The binder covered a surface of Salmonella typhimurium SpaK (surface presentation of antigens protein) made of an exposed strand edge and a largely hydrophobic patch between helices. No experiments were involved, and all structures and binding effects were computed predictions.

Target: MQHLDIAELVRSALEVSGCDPSLIGGIDSHSTIVLDLFALPSICISVKDDDVWIWAQLGADSMVVLQQRAYEILMTIMEGCHFARGGQLLLGEQNGELTLKALVHPDFLSDGEKFSTALNGFYNYLEVFSRSLMR

Starting minibinder, 67 residues: EDWLRIRLEDDDDGKVTASVTMYVEEDGSVKIYVESDDDDDEDRERALAFLLALALIMARILRAQAR

The two are predicted to dock like this:
């Protein structure tokens, strides 16, 4: 903490964000980045076989909510997802929970601004699923 | 209290090898805490810088949410 100057950290972070098109030169396929958020499920970022995934588990009762609100969930998925390869978000199940996943389109890995757009888009969908559909 | 934490987790054992935490104080100031494993090579520096970049991106997203 005491050796950290926020201005210097910001400058360093901005330099890194303009780097490698694969986004993460120092993070390997054996690690996951976890973004812990206030009042929302954590957003996870994983690299598998050169693919970048952004994903989140939607909560312990999310499979029950799926039974009740399947139409609304499907309509939301059918809106499409332009930052995801294939143009859509994916829904899966892991450990008894719905999992929201995006396989990030390579165009959105080319710089920090494009990746920021993808992350913001995923956050918006996570908020819809977590606060509106799953509740 | 608004906070944001970004962690780097090993997929095999769940060990957190680096983290960045941001807090917003009552007076509007931002505090940033950085923690990492004992490794002090360039790969760790890059990882920490990237985690901070993500924290800054998420902070902007969260502030746009709050207006």
């Amino acid at each position: 903490m005491q050796h950290l100057d926020i201005a210097e950290l910001v400058r360093s972070a901005l330099e890194v964000s303009g780097c490698d098109p694969s986004l993460i030169g120092g993070i390997d396929s054996h690690s996951t980045i976890v973004l812990d958020l206030f009042a929302l499920p954590s957003i996870c970022i994983s690299v598998k076989d050169d693919d970048v995934w952004i994903w989140a588990q939607l909560g312990a009762d999310s499979m029950v909510v799926l039974q009740q609100r399947a139409y609304e969930i499907l309509m939301t998925i059918m809106e499409g997802c332009h930052f995801a390869r294939g143009g859509q978000l994916l829904l899966g199940e892991q450990n008894g929970e719905l999992t929201l996943k995006a396989l990030v389109h390579p165009d959105f890995l080319s710089d920090g601004e494009k990746f920021s757009t993808a992350l913001n888009g995923f956050y918006n969908y996570l908020e819809v699923f977590s606060r509106s559909l799953m509740r | 209290e608004d906070w944001l934490r970004i962690r780097l987790e090993d997929d095999d054992d769940g060990k957190v090898t680096a983290s960045v935490t941001m807090y917003v104080e009552e007076d509007g100031s931002v505090k940033i805490y950085v923690e990492s494993d004992d490794d002090d090579d360039e790969d760790r520096e890059r990882a920490l810088a990237f985690l901070l970049a993500l924290a800054l991106i998420m902070a902007r997203i969260l502030r746009a949410q709050a207006r």

The binder's first strand and the following loop paired with the target backbone from H30 to D36, while its helix lay against target residues including L9, L23, I33, F115 and Y123. Each round began from the best design so far, called the reference.

Round 1 logged E1->V, E9->Q, Y33->E and A49->V. Predicted affinity was maintained, and the reference stayed. Binder Q9 kept the backbone hydrogen bond to target T32 and the contact with target V34, so the lost charge seemed dispensable. Binder V49 only grazed the target, as alanine had, and V1 and E33 made no lasting contact.

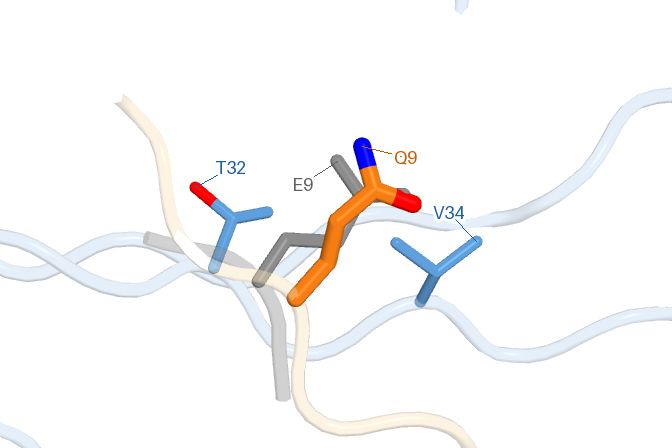
E9->Q is shown with the old side chain gray, the new one orange, and target T32 and V34 blue. The close-ups each come from a single predicted structure, whose polar contacts are dashed; the text counts only contacts that most of the models share.

In round 2, the E1->G, V34->A, L51->A and Q65->H variant's predicted engagement faded. The alanines gave up contacts with target L4 and I33, respectively, and the binder shifted. Binder G1 remained peripheral, while H65 added hydrogen bonds to target N120 and N124. Lost hydrophobic packing was a plausible cause.

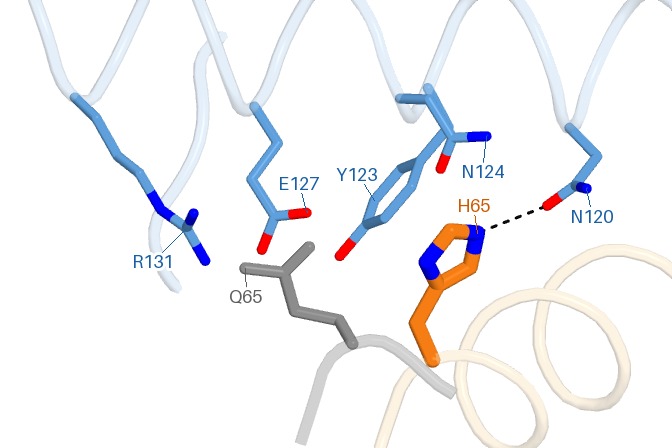
Q65->H is shown near target N120, Y123 and N124.

Against the reference, Q65->H alone kept computed affinity at baseline in round 3 and was not retained. Histidine stayed against target Y123 and again bonded to N120 and N124, while binder L54 lost contact with target I33 and F115. This suggested that round 2's decline involved its other substitutions.

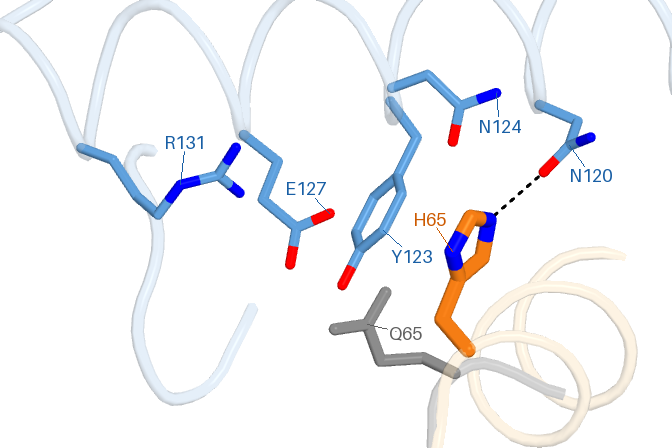
Q65->H appears beside target N120, Y123 and N124.

With L8->Y, D10->Y, I32->V and M58->F in round 4, the binder was expected to bind far less strongly. It could no longer be placed reliably. Binder L8 had rested on target S31, and M58 among target L35, L119 and Y123. Rigid rings may have crowded these sites, but no substitution was isolated.

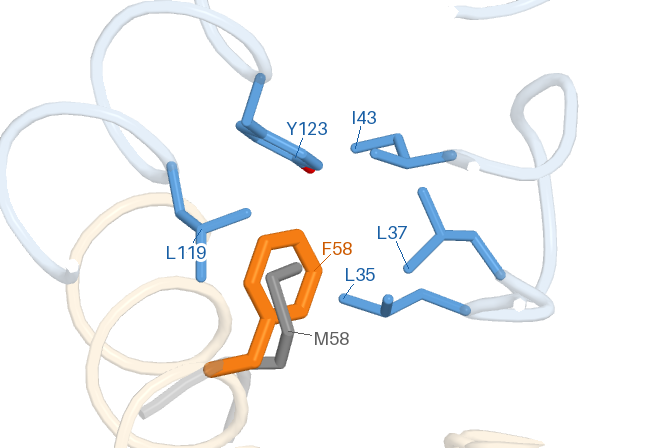
M58->F is shown among target L35, L37, I43, L119 and Y123.

Round 5 logged L52->W, and predicted affinity worsened. Leucine had fitted against target L9 and A13, whereas tryptophan found no stable partner. The indole was probably too bulky for this spot on the target helix.

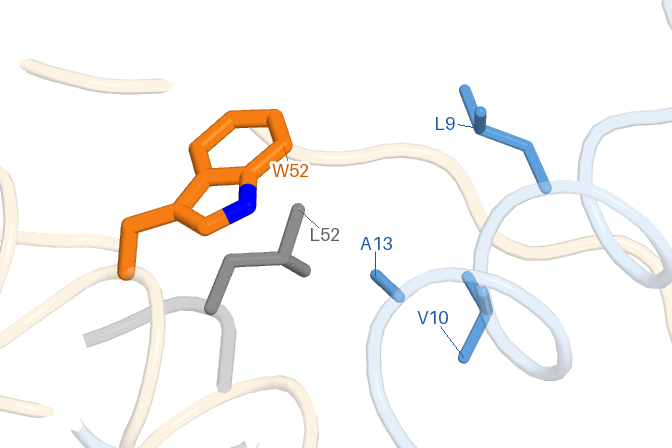
L52->W is shown with target L9, V10 and A13.

In round 6, the D11->N, M22->L, L56->F and I57->M variant's modelled engagement intensified, and it became the reference. Binder F56 kept target V10 and added L14, while M57 reached beyond target S116 to F115 and L119. Both plausibly buried more hydrophobic surface. Binder N11 preserved hydrogen bonding to target H30 and T32 without aspartate's charge, and L22 stayed outside the interface. Their contributions could not be separated.

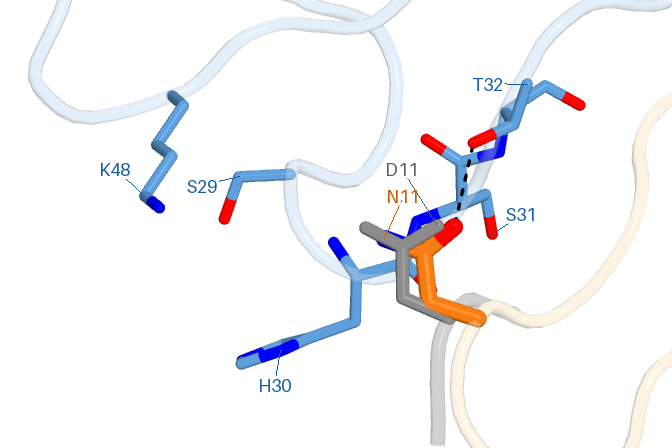
D11->N is shown beside target S29, H30, S31 and T32.

Relative to this reference, V34->P, F50->R, L52->A and Q65->H greatly lowered predicted affinity in round 7. The binder docked differently, with H65 now against target P106 and L109. Binder position 50 lost target L23, I24, I27 and I33, and position 34 lost target L4 and L9. A charge facing a hydrophobic patch and a proline within a strand were both possible causes.

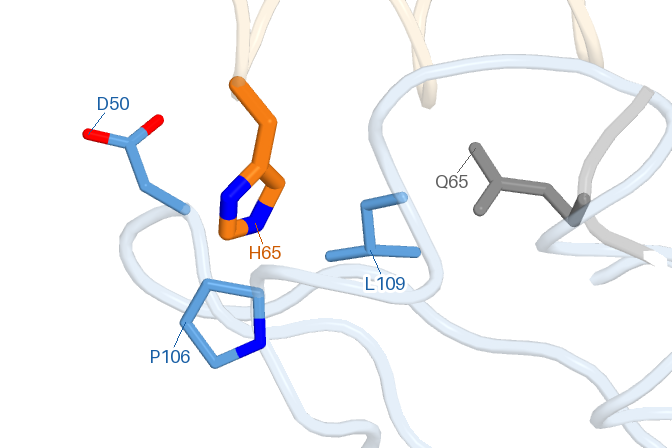
Q65->H is shown near target D50, P106 and L109, with the old binder laid onto the new pose.

Given I6->A, E9->I and A49->R in round 8, the binder was predicted to bind slightly more strongly, and it became the reference. Binder I9 kept its backbone bond to target T32 and offered target V34 a nonpolar, strand-favoring neighbor. Binder A6 and R49 made only glancing contacts, while R5 gained a salt bridge to target D36, which may have helped.

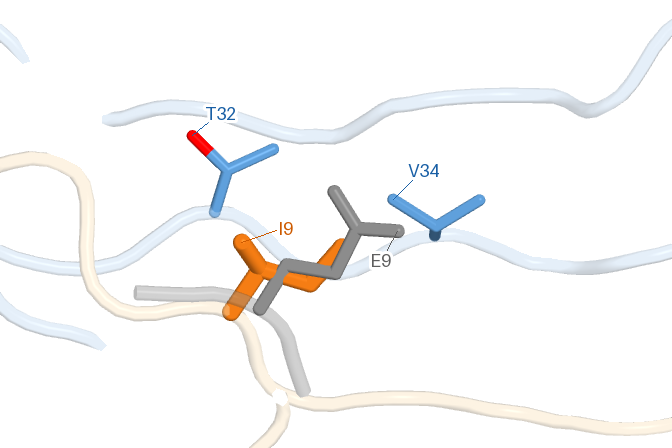
E9->I is shown with target T32 and V34.

Round 9 logged Y33->V, F50->W and L62->R. Computed affinity was maintained, leaving the reference in place. Binder W50 kept target L23 and G26 but traded I24, I27 and I33 for V16 and S22. Binder R62 exchanged contact with target Y123 for a hydrogen bond to the target L37 backbone, and V33 stayed clear. The trades may have balanced.

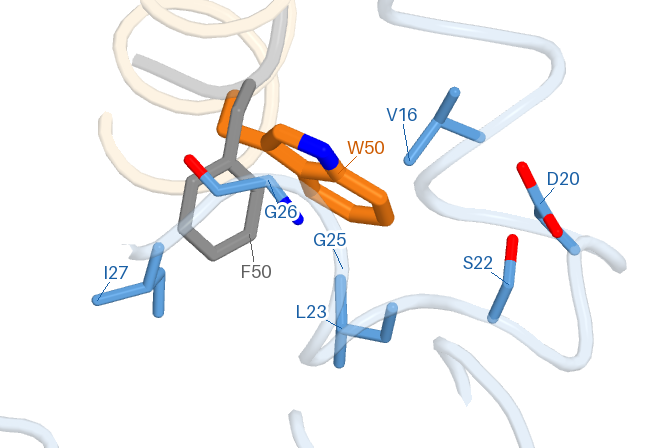
F50->W is shown near target V16, S22, L23 and G26.

In round 10, the A6->F, I32->V, Y33->W and F50->Y variant's predicted engagement faded sharply. Binder F6 gained packing against target I33 and L35, Y50 kept most of phenylalanine's partners, and W33 had none. Binder V32 loosened from target I6 and V10, and L54 lost target I33 and I45. Burying the tyrosine hydroxyl may have been costly, but the contacts did not clearly explain so large a drop.

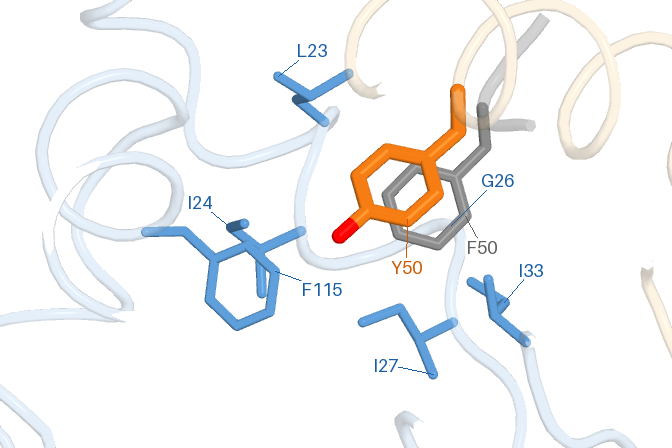
F50->Y is shown among target L23, I24, I27 and I33.

With the reference as baseline, I9->N, N11->T, E35->Y and L52->M greatly lowered modelled affinity in round 11. No dependable binding arrangement emerged. Binder I9 and N11 had secured the pairing at target H30 and T32, and L52 had covered target L9, V10 and A13. Disturbed strand pairing was one possible explanation.

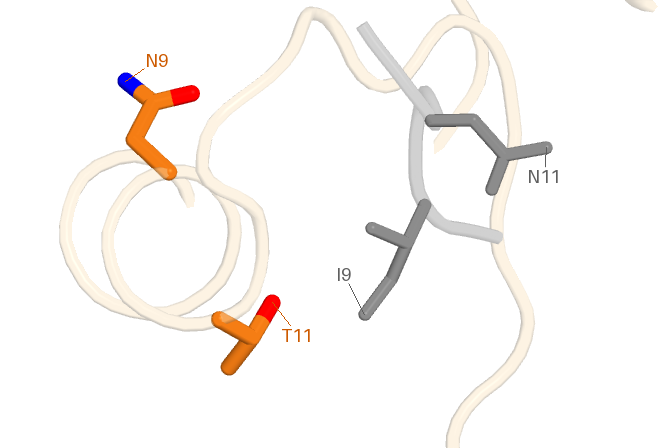
N11->T and I9->N are shown with the old binder laid onto the new pose.

Carrying only L52->A in round 12, the binder was expected to bind slightly less strongly. Alanine still reached target L9 but not V10 or A13. Together with the tryptophan result, this suggested that a medium-sized hydrophobic side chain fitted best.

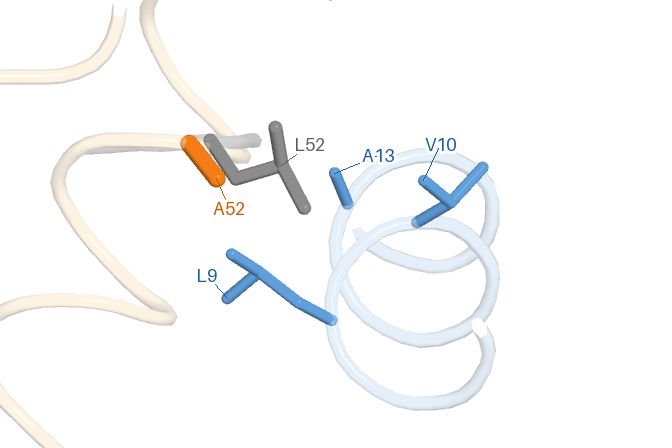
L52->A is shown with target L9, V10 and A13.

Round 13 logged W3->R, L8->H, S36->Q and I61->Y, and predicted affinity worsened greatly. Binder H8, Q36 and Y61 formed hydrogen bonds to target S31, Q2 and N124, respectively. However, binder position 61 lost target L119, position 3 moved from target D36 to F38, and L52 lost target L9. The new polar contacts apparently could not replace the lost packing.

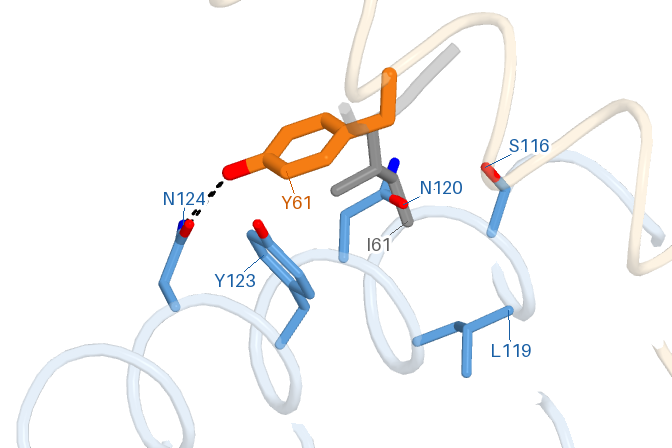
I61->Y is shown near target L119, N120, Y123 and N124.

In round 14, the V34->Y variant's computed engagement remained steady, and the reference stood. Tyrosine kept target I6 and added L4, but binder I32, F50 and L54 each shed a contact, perhaps cancelling the gain.

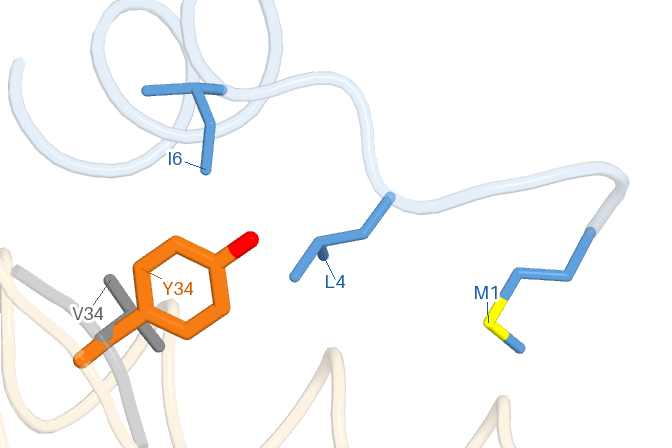
V34->Y is shown beside target M1, L4 and I6.

Compared with the reference, L54->F slightly raised predicted affinity in round 15 and was carried forward. Phenylalanine retained leucine's contacts with target I33, I45 and F115 and extended to L23 and I27. The larger ring probably filled this hydrophobic pocket more completely, although binder V34, F50 and L51 gave up some packing.

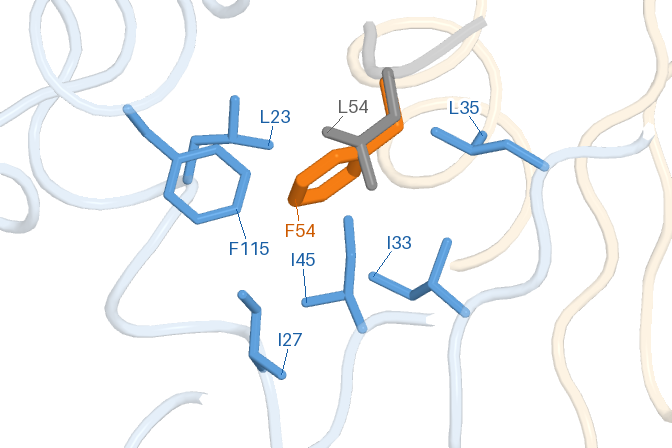
L54->F is shown among target L23, I27, I33, I45 and F115.

With L8->Q, E42->D and F50->Q in round 16, the binder was predicted to bind about as strongly, so the reference was kept. Binder Q8 still lay against target S31, and D42 stayed off the interface. Binder Q50 touched target I27 and I33 and hydrogen-bonded to the backbone of target L23 and G26. A ring at position 50 thus seemed unnecessary, at least alongside binder F54.

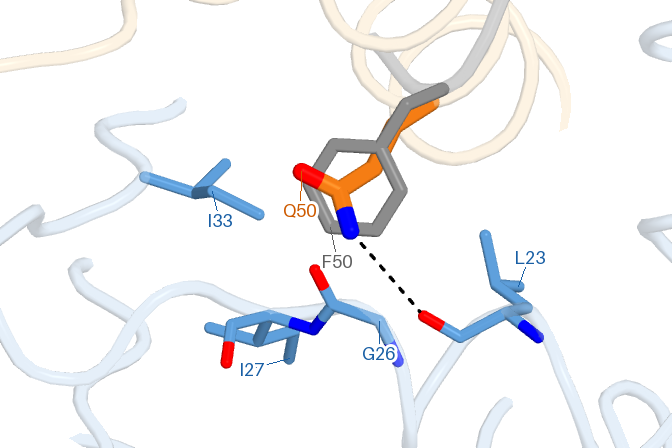
F50->Q is shown with target L23, G26, I27 and I33.

Round 17 logged R5->K. Predicted affinity was maintained, and arginine stayed. Lysine kept the backbone hydrogen bond to target D36 but lost the salt bridge and packing, suggesting that those side-chain contacts added little.

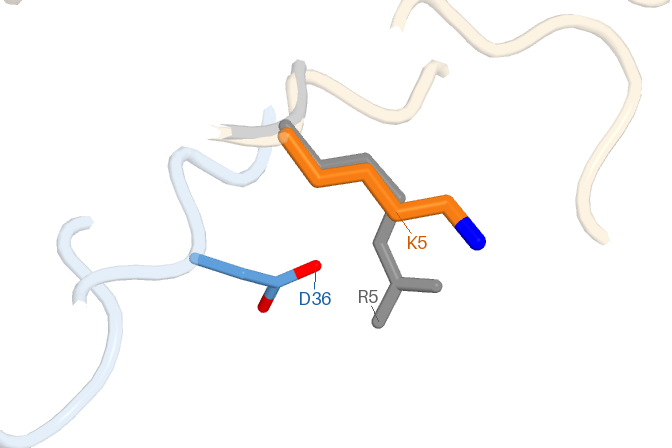
R5->K is shown beside target D36.

The best design was the reference from round 15, predicted to bind far better than the start and modelled with a confident interface. It carried I6->A, E9->I, D11->N, M22->L, A49->R, L54->F, L56->F and I57->M.

Final sequence: EDWLRARLIDNDDGKVTASVTLYVEEDGSVKIYVESDDDDDEDRERALRFLLAFAFMMARILRAQAR

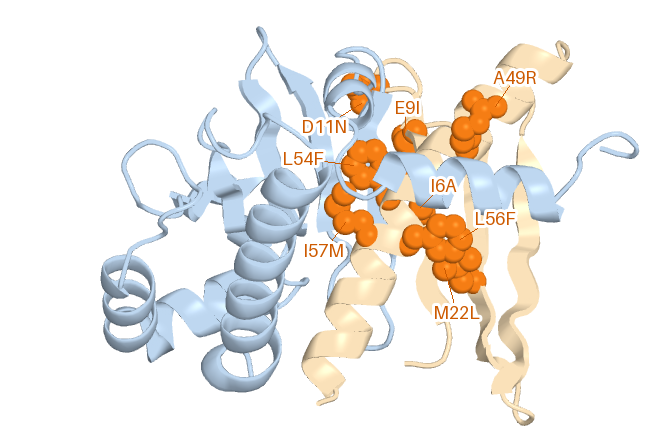
The final complex is shown with the target pale blue, the binder pale orange, and side chains that differ from the start as orange spheres.

The predictions favored a binder that paired a strand with SpaK's exposed edge and covered the adjacent patch with a hydrophobic helix. Binder positions 5, 7, 9 and 11 supplied backbone hydrogen bonds to target D36, V34, T32 and H30. Their side chains had some latitude, with arginine or lysine accepted at 5 and glutamate, glutamine or isoleucine at 9.

On the binder helix, single substitutions supported leucine at 52 and phenylalanine at 54. Phenylalanine at 56 and methionine at 57 were favored as part of a group, while binder M58, I61 and L62 provided nonpolar cover around target L119 and Y123. Binder position 65 accepted glutamine or histidine, both able to form hydrogen bonds, and position 50 accepted phenylalanine, tryptophan or glutamine.

The predictions disfavored tryptophan at binder 52 and, mildly, alanine. Combinations that included a strand proline, arginine or tyrosine at 50, aromatics at 58 or 61, or asparagine at 9 with threonine at 11 fared far worse, although individual blame remained uncertain. Extra hydrogen bonds brought no predicted gain when hydrophobic packing was lost with them.